Side-chain replacements in a minibinder against a Patescibacteria four-helix bundle protein

The target was a four-helix bundle protein from the Patescibacteria group, possibly one domain of a larger chain. The binder was a helical miniprotein of 69 residues.

Target sequence: MTVQTYKDLIAWQKSMELVTEIYTLTTLLPRDEIYGLSSQMKRAAVSIPSNIAEGFRRNHKLEQIQFYAIAYGSGAELETQTEICKKLGFLTSDQLQKAASLLDEVMRMLNKLSNLN

Starting binder: MSFVDEAYDAFDEAVDRAAAEHDGGDEVSEELSELRESAREVFADIDDDEPEAEFLAEVLIWMVEQMAQ

Backbone model:
Amino acid sequence: MTVQTYKDLIAWQKSMELVTEIYTLTTLLPRDEIYGLSSQMKRAAVSIPSNIAEGFRRNHKLEQIQFYAIAYGSGAELETQTEICKKLGFLTSDQLQKAASLLDEVMRMLNKLSNLN
Amino acid sequence: MSFVDEAYDAFDEAVDRAAAEHDGGDEVSEELSELRESAREVFADIDDDEPEAEFLAEVLIWMVEQMAQ
């Protein structure tokens, strides 16, 4: 395996796709949510690849794991926010299908790293 | 050979290379051994999911290579 930059990481690539999908979906939320769920979901989504990249750039195992854990936590936040959107009727499961699939894939990858000592 | 086996082997080779480069550094050798042991348990928990195995190996190999610098 040849990894030279964080852009080579499959989790980073998938999380970047997720960001794009979330930005599209948030345009469908009610206008009242511009500074609510819309803003929060975009921030959580962007945080995932940002923390993956930052973890990759660290030289020490503990620092790297800490950033990947932050990315994982941001993913859990976003997952909760998409569930809230469904529960409030802002988005349907069909509309969220691609984002949910990408998020699940990224979260499974990040979860394995959280099990390292 | 499965995706998990291939990914672990790539990581294991990176550990061997890093240990050789540090030429008897006991503290670094212990860190590498602990990482290998922890990683073995995590790789064993993967159900041959190629993306999970690939990502884990990518991160772990990078960690090992940073320890060797």

The target site combined a hydrophobic patch (including L9, I10, M109, L113 and L116) with the basic residues R108 and K112. In the starting model, binder helix 3 covered most of the patch, while acidic side chains from helix 2 to the start of helix 3 met the basic pair.

All structures were computed, and each reported effect rests on a prediction for the interface rather than on a measurement. Each mutant was made from and compared with the working design, the best sequence up to that point. Replacements were kept only where stated.

1. V42Y+E52D made the modelled interaction much weaker. Binder V42, in helix 2, had rested against target K112, N115 and L116, and binder E52, in helix 3, had formed a salt bridge with target R108. The mutant could not be placed reliably. The bulky ring or the shortened acid could each have been responsible.

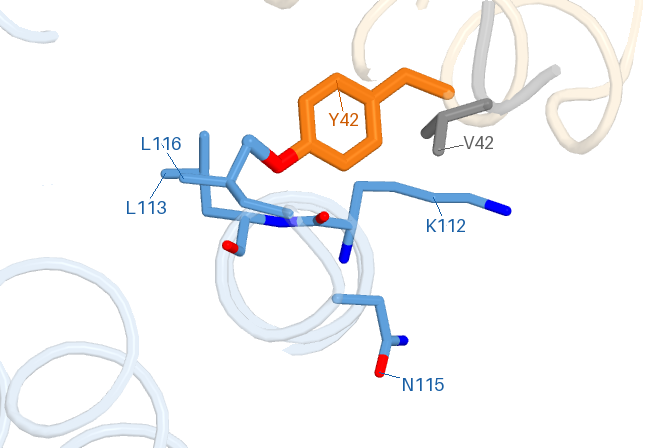
V42Y beside target K112, N115 and L116, with the old side chain gray, the new one orange and target residues blue. Dashes in these pictures mark polar contacts in a single prediction; the text counts only contacts that most of the models share.

2. E52D+E58L was predicted to diminish binding sharply. It shortened the acid paired with target R108 and altered a helix 3 position lying against target V3 and L9. No dependable binding geometry emerged. E52D, shared with the previous mutant, was a plausible cause but was not tested alone.

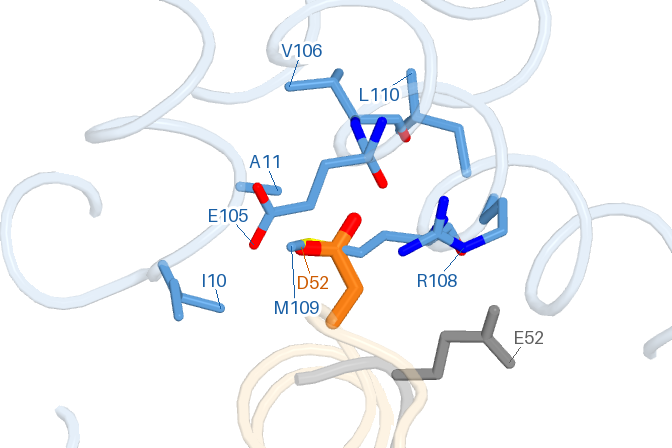
E52D, overlaid on the earlier design's pose, near target E105, R108 and M109.

3. V42L left predicted binding about the same. Leucine retained contact with target L116 but not K112 or N115. Binder L35 and M63 also reached target L116, while binder S38 lost its hydrogen bond to the backbone of target N117. Gains and losses may have balanced.

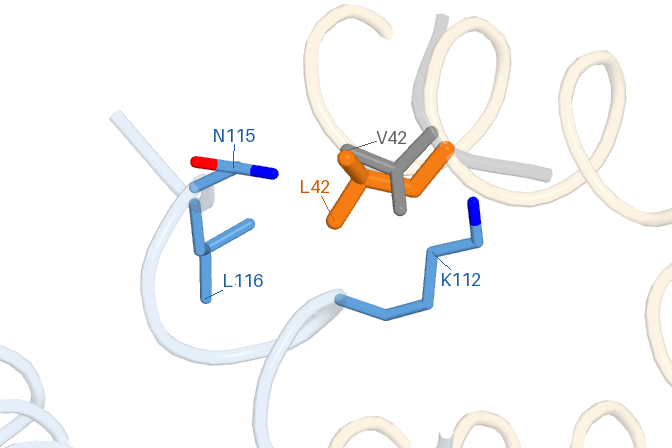
V42L with target K112, N115 and L116.

4. With E58Q, the modelled interaction got stronger. Glutamine stayed against target V3 and L9 and added hydrogen bonds to the backbone of target D8 and I10. Both it and binder I61 gained contact with target M1. Unlike a carboxylate, an amide can donate as well as accept hydrogen bonds, which probably suited this stretch of backbone. E58Q entered the working design.

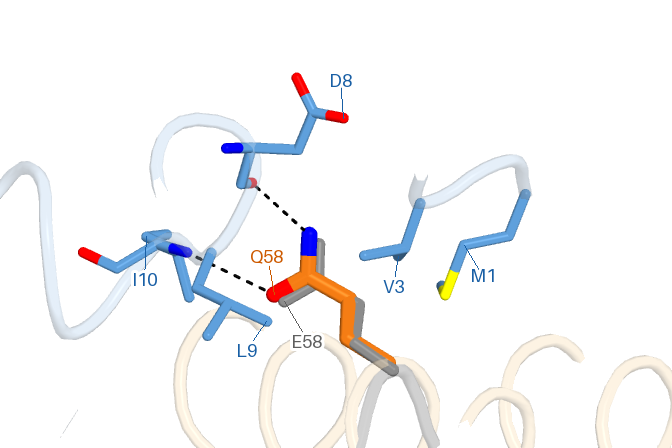
E58Q among target M1, V3, D8, L9 and I10.

5. The predicted effect of Q66R, near the end of helix 3, was negative. Glutamine had only grazed target N59, whereas arginine formed a hydrogen bond to it. Binder I61 meanwhile lost contact with target M1, which may have outweighed the gain, although the contacts gave no clear explanation.

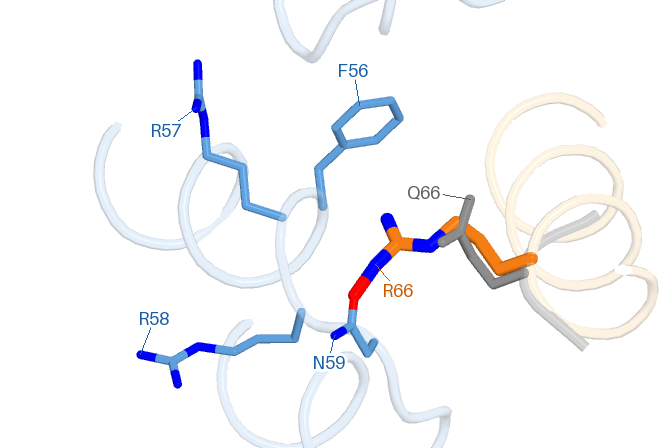
Q66R alongside target F56, R57, R58 and N59.

6. E52R+M63V was expected to reduce affinity greatly, and its position on the target was uncertain. E52R put a positive charge where the binder had paired with target R108. M63V shortened a helix 3 side chain that had lain against target K61 and Q64. Charge repulsion and lost packing were both possible causes.

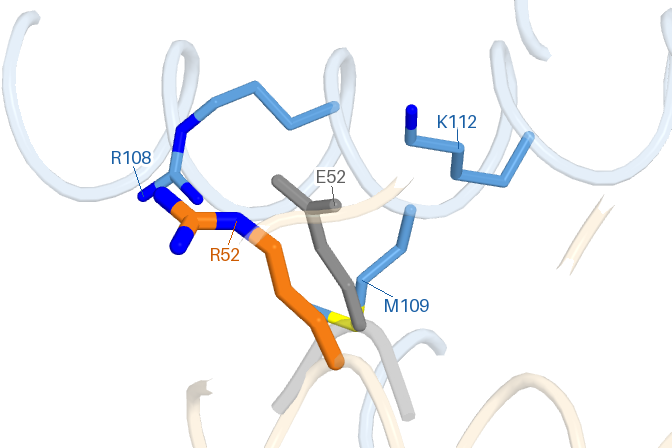
E52R, superimposed on the earlier design's pose, with target R108, M109 and K112.

7. S38K+W62V was predicted to boost binding. In helix 2, lysine exchanged the serine's hydrogen bond to the backbone of target N117 for packing against target L116. In helix 3, valine gave up the tryptophan's hydrogen bond to the backbone of target F56, but still touched that residue and also met target V3. Binder L56 gained contact with target L116, and binder Q66 formed hydrogen bonds to target Q64 and the R58 backbone. Removing the large ring may have let the helix settle closer, but neither replacement could be credited alone. Both were carried forward.

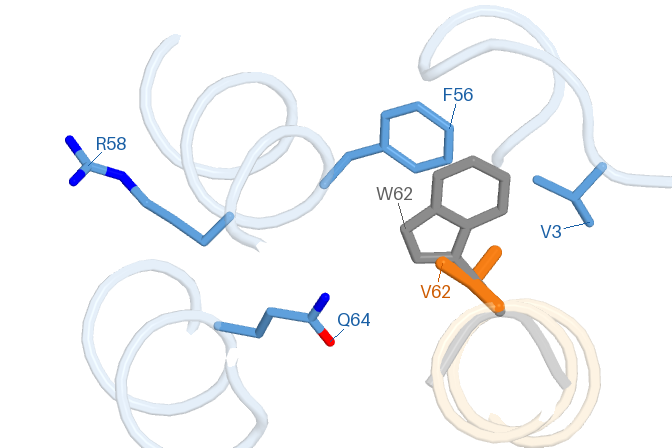
W62V with target V3, F56, R58 and Q64.

8. A7M, in helix 1, had a positive predicted effect. Alanine had made no consistent contact, whereas the longer, flexible methionine reached target M1, probably extending the hydrophobic interface. A salt bridge also appeared between binder E52 and target K112. A7M joined the working design.

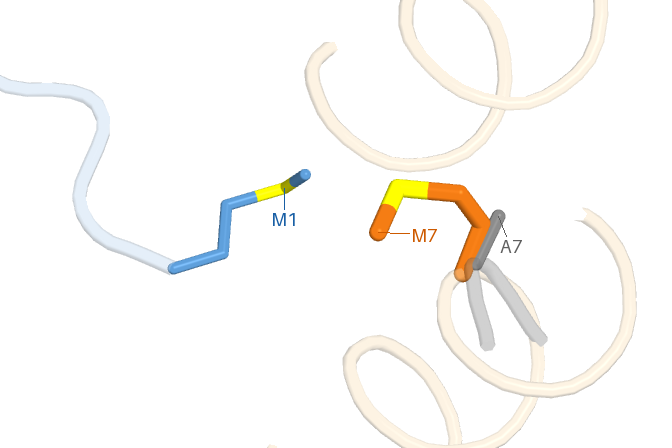
A7M and target M1.

9. V42L+Q66R produced no appreciable change in the modelled interaction. Leucine added target L116 to the valine's contacts. Arginine kept the hydrogen bond to the backbone of target R58 and added one to that of F56, but lost target N59 and Q64. These exchanges appeared roughly equivalent.

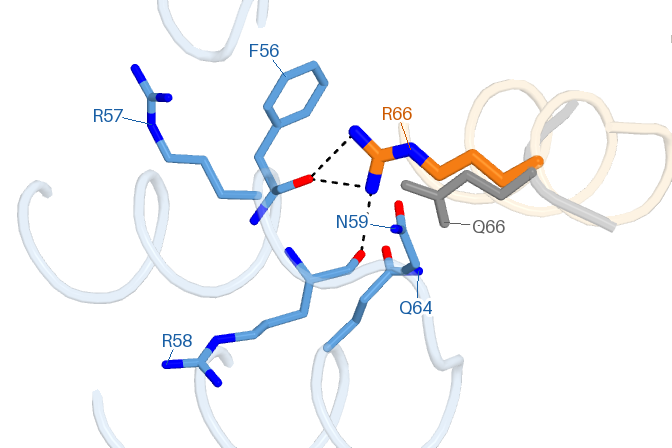
Q66R near target F56, R58, N59 and Q64.

10. V42L alone, now in the updated working design, was predicted to be neutral. Leucine touched target K112, N115 and L116, and binder K38 formed a hydrogen bond to the backbone of target N115. As in the preceding mutant, binder E52 lost its salt bridge with target R108 and binder L56 left target L116. The larger side chain seemed merely to redistribute contacts.

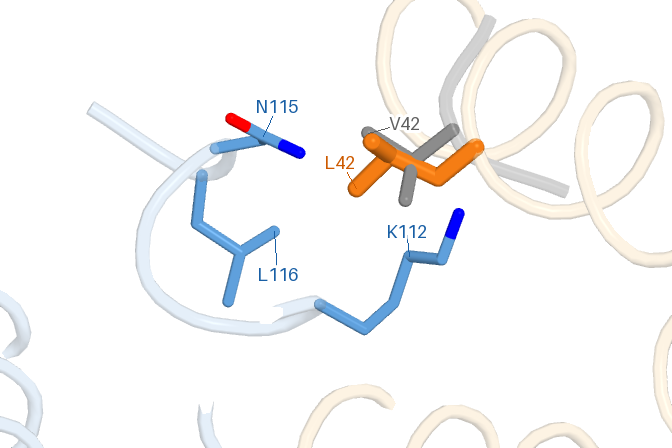
V42L shown with target K112, N115 and L116.

11. After P51D+Q66R, expected affinity was essentially unchanged. Proline, at the start of helix 3, had contacted target E105 and M109. Aspartate touched target I10 and M109 and sat close to the like charge of E105. Arginine again bonded to the backbone of target F56 and R58. Any repulsion was apparently small or offset.

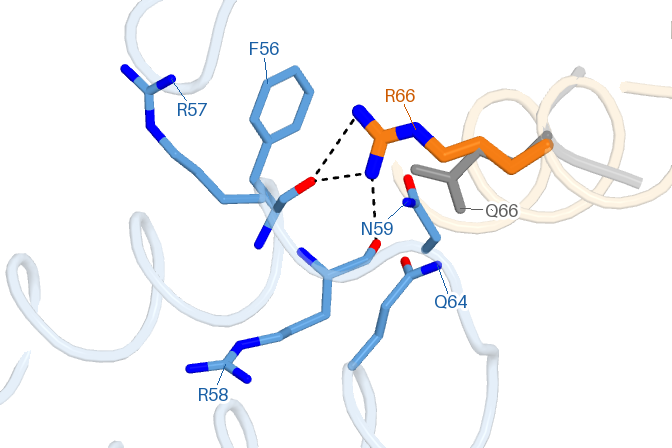
Q66R beside target F56, R57, R58, N59 and Q64.

12. F55N had little predicted effect. In helix 3, phenylalanine had nestled among target L9, I10, A11, M109, L110 and L113. Asparagine retained only I10, A11 and M109 of these, but formed hydrogen bonds to the backbone of target I10 and A11. Those bonds may have compensated for the lost hydrophobic packing.

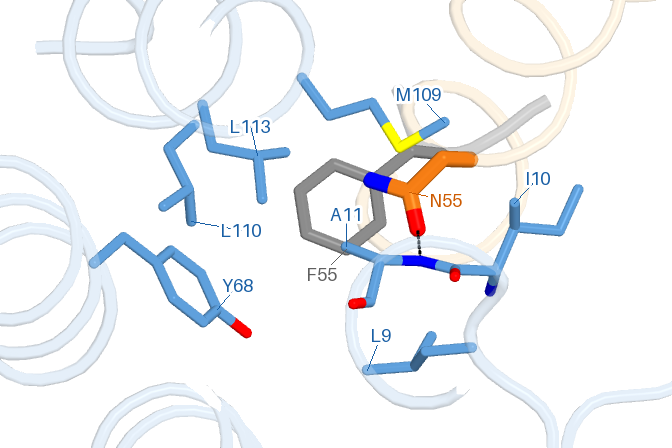
F55N among target L9, I10, A11, M109, L110 and L113.

13. D49Q+I61Y gave a much weaker modelled interaction. In the binder loop between helices 2 and 3, glutamine only brushed target R108, where aspartate had formed a salt bridge. In helix 3, tyrosine extended the isoleucine's contact with target M1 to T2 and V3. Binder E52 also lost its salt bridge with target K112. Lost charge pairing was a likely contributor, but a cost from the tyrosine could not be excluded.

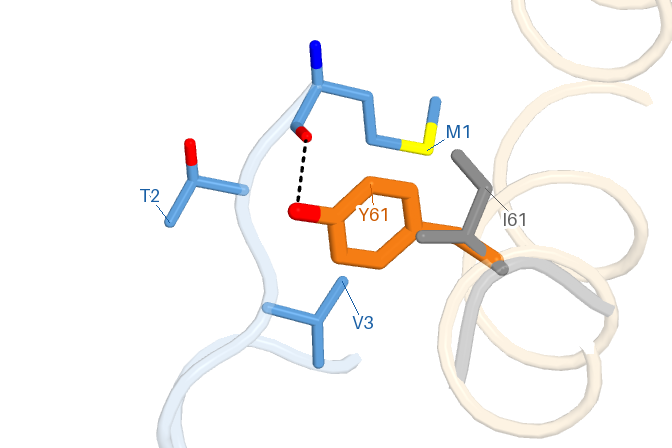
I61Y with target M1, T2 and V3.

14. Q66R by itself made no real difference to predicted binding. In effect, it traded a hydrogen bond to target Q64 for one to the backbone of target F56. The same replacement had been unfavorable in mutant 5, so its effect apparently depended on the surrounding binder sequence.

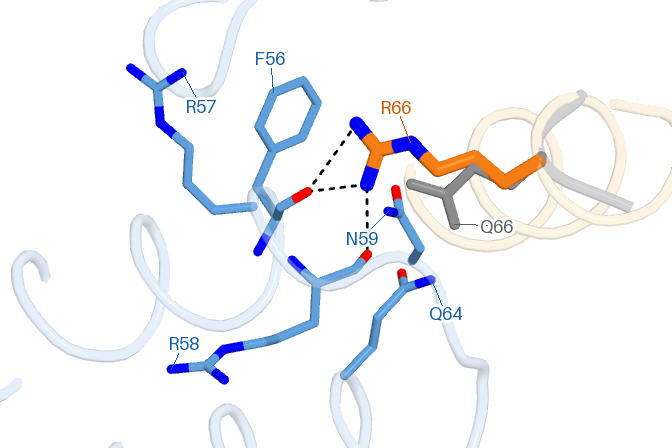
Q66R shown with target F56, R58, N59 and Q64.

15. With D45G, in helix 2, the modelled interaction held steady. Aspartate had formed a salt bridge with target K112, which glycine scarcely reached. That bridge seemed dispensable, perhaps because binder E52 paired with the same lysine.

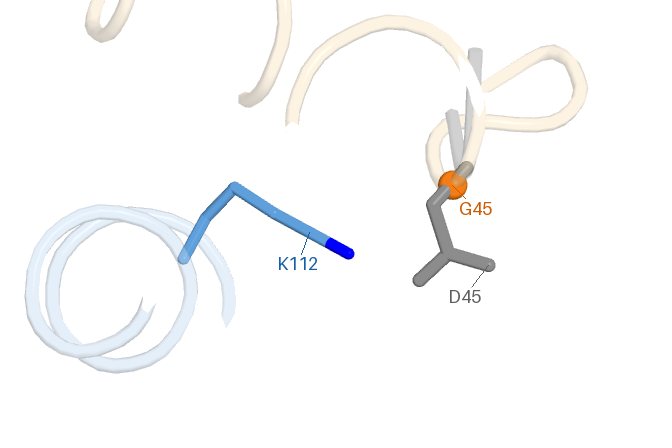
D45G and target K112.

16. D49M was expected to reduce affinity. Methionine made only marginal contact with target R108, so the loop's salt bridge disappeared, as did the one between binder E52 and target K112. New packing by E52 against target M109 and K112 apparently did not compensate. This single replacement supported a role for negative charge at binder position 49, consistent with mutant 13.

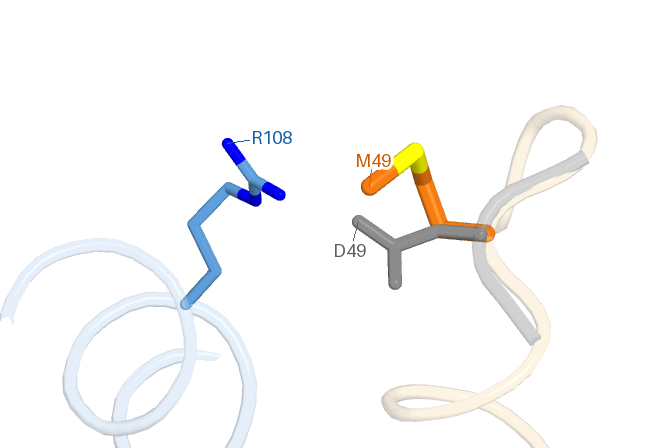
D49M and target R108.

17. For F55Y, the predicted effect was strongly negative. Of the phenylalanine's partners, tyrosine kept only target I10 and M109. Binder P51 lost its contacts with target E105 and M109, and binder E50 replaced D49 in pairing with target R108. Because asparagine had been tolerated, polarity alone was an unlikely cause. More probably, the hydroxyl made the ring too long for the pocket without supplying the backbone hydrogen bonds that asparagine made.

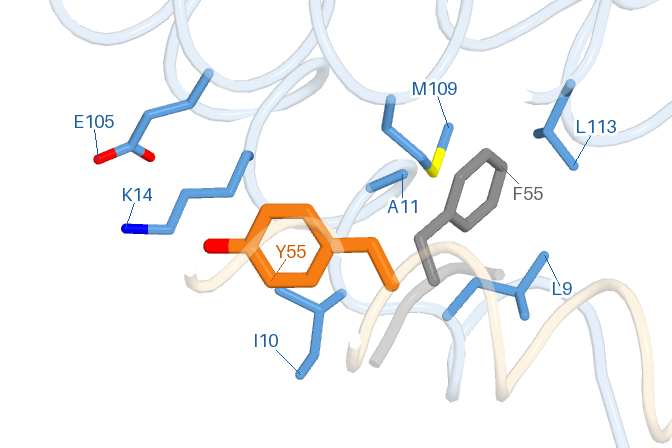
F55Y among target L9, I10, A11, M109 and L113.

18. E54F+L60H was predicted to diminish binding greatly. In helix 3, binder E54 had touched target I10, and binder L60 had rested on target L116. The mutant yielded no trustworthy arrangement. A more polar histidine may have spoiled the leucine-to-leucine contact, though the added phenyl ring could also have interfered.

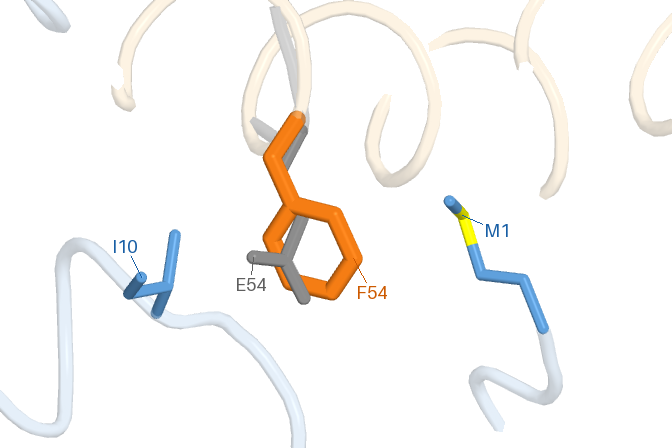
E54F with target M1 and I10.

19. With E54D+L60K, the modelled interaction became far weaker, and the binder's placement was again unresolved. Aspartate shortened the side chain facing target I10, and lysine introduced charge opposite target L116. This mutant and the previous one suggested a need for a hydrophobic residue at binder position 60, but both also changed position 54.

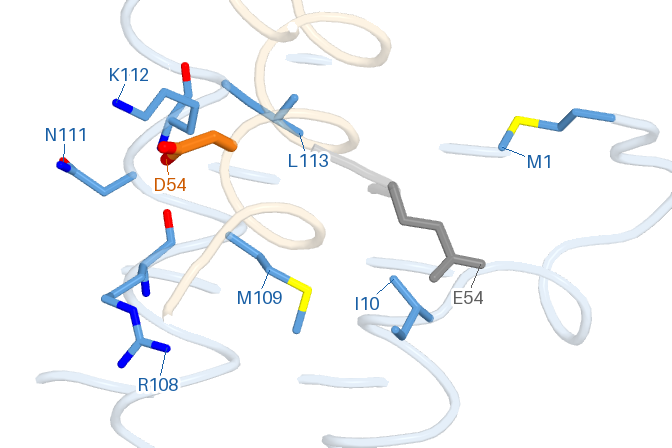
E54D, overlaid on the earlier design's pose, with target M1, I10, M109 and L113.

The best design overall was A7M+S38K+E58Q+W62V. Its interface was predicted with confidence, and its modelled interaction was far stronger than that of the starting binder.

Final binder: MSFVDEMYDAFDEAVDRAAAEHDGGDEVSEELSELREKAREVFADIDDDEPEAEFLAQVLIVMVEQMAQ

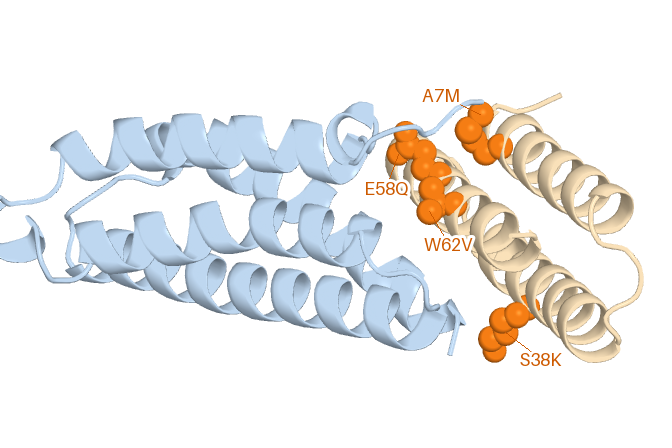
The whole final complex, with the target pale blue, the binder pale orange and side chains that differ from the start as orange spheres.

The predictions favored an interface carried mainly by binder helix 3. Its nonpolar contacts included F55 in the pocket around target I10 and M109, V59 against target Y68 and L113, and L56 and L60 against target L116. The clearest individual gains came from an amide at binder position 58, bonded to the target backbone, and a long hydrophobic side chain at position 7, reaching target M1. Lysine at binder position 38 and a compact valine at 62 were favored as a pair. Opposite target R108 and K112, the predictions favored acids at binder position 49 and, less certainly, glutamate at 52, whereas the acid at 45 was dispensable.

The binder changes to avoid were tyrosine at 55, although asparagine was tolerated there, and loss of the charge at 49. Shortening or reversing the acid at 52 and placing polar or charged residues at 60 also appeared risky, but only on evidence from double mutants. Leucine at 42 and arginine at 66 rearranged contacts without any expected gain in affinity.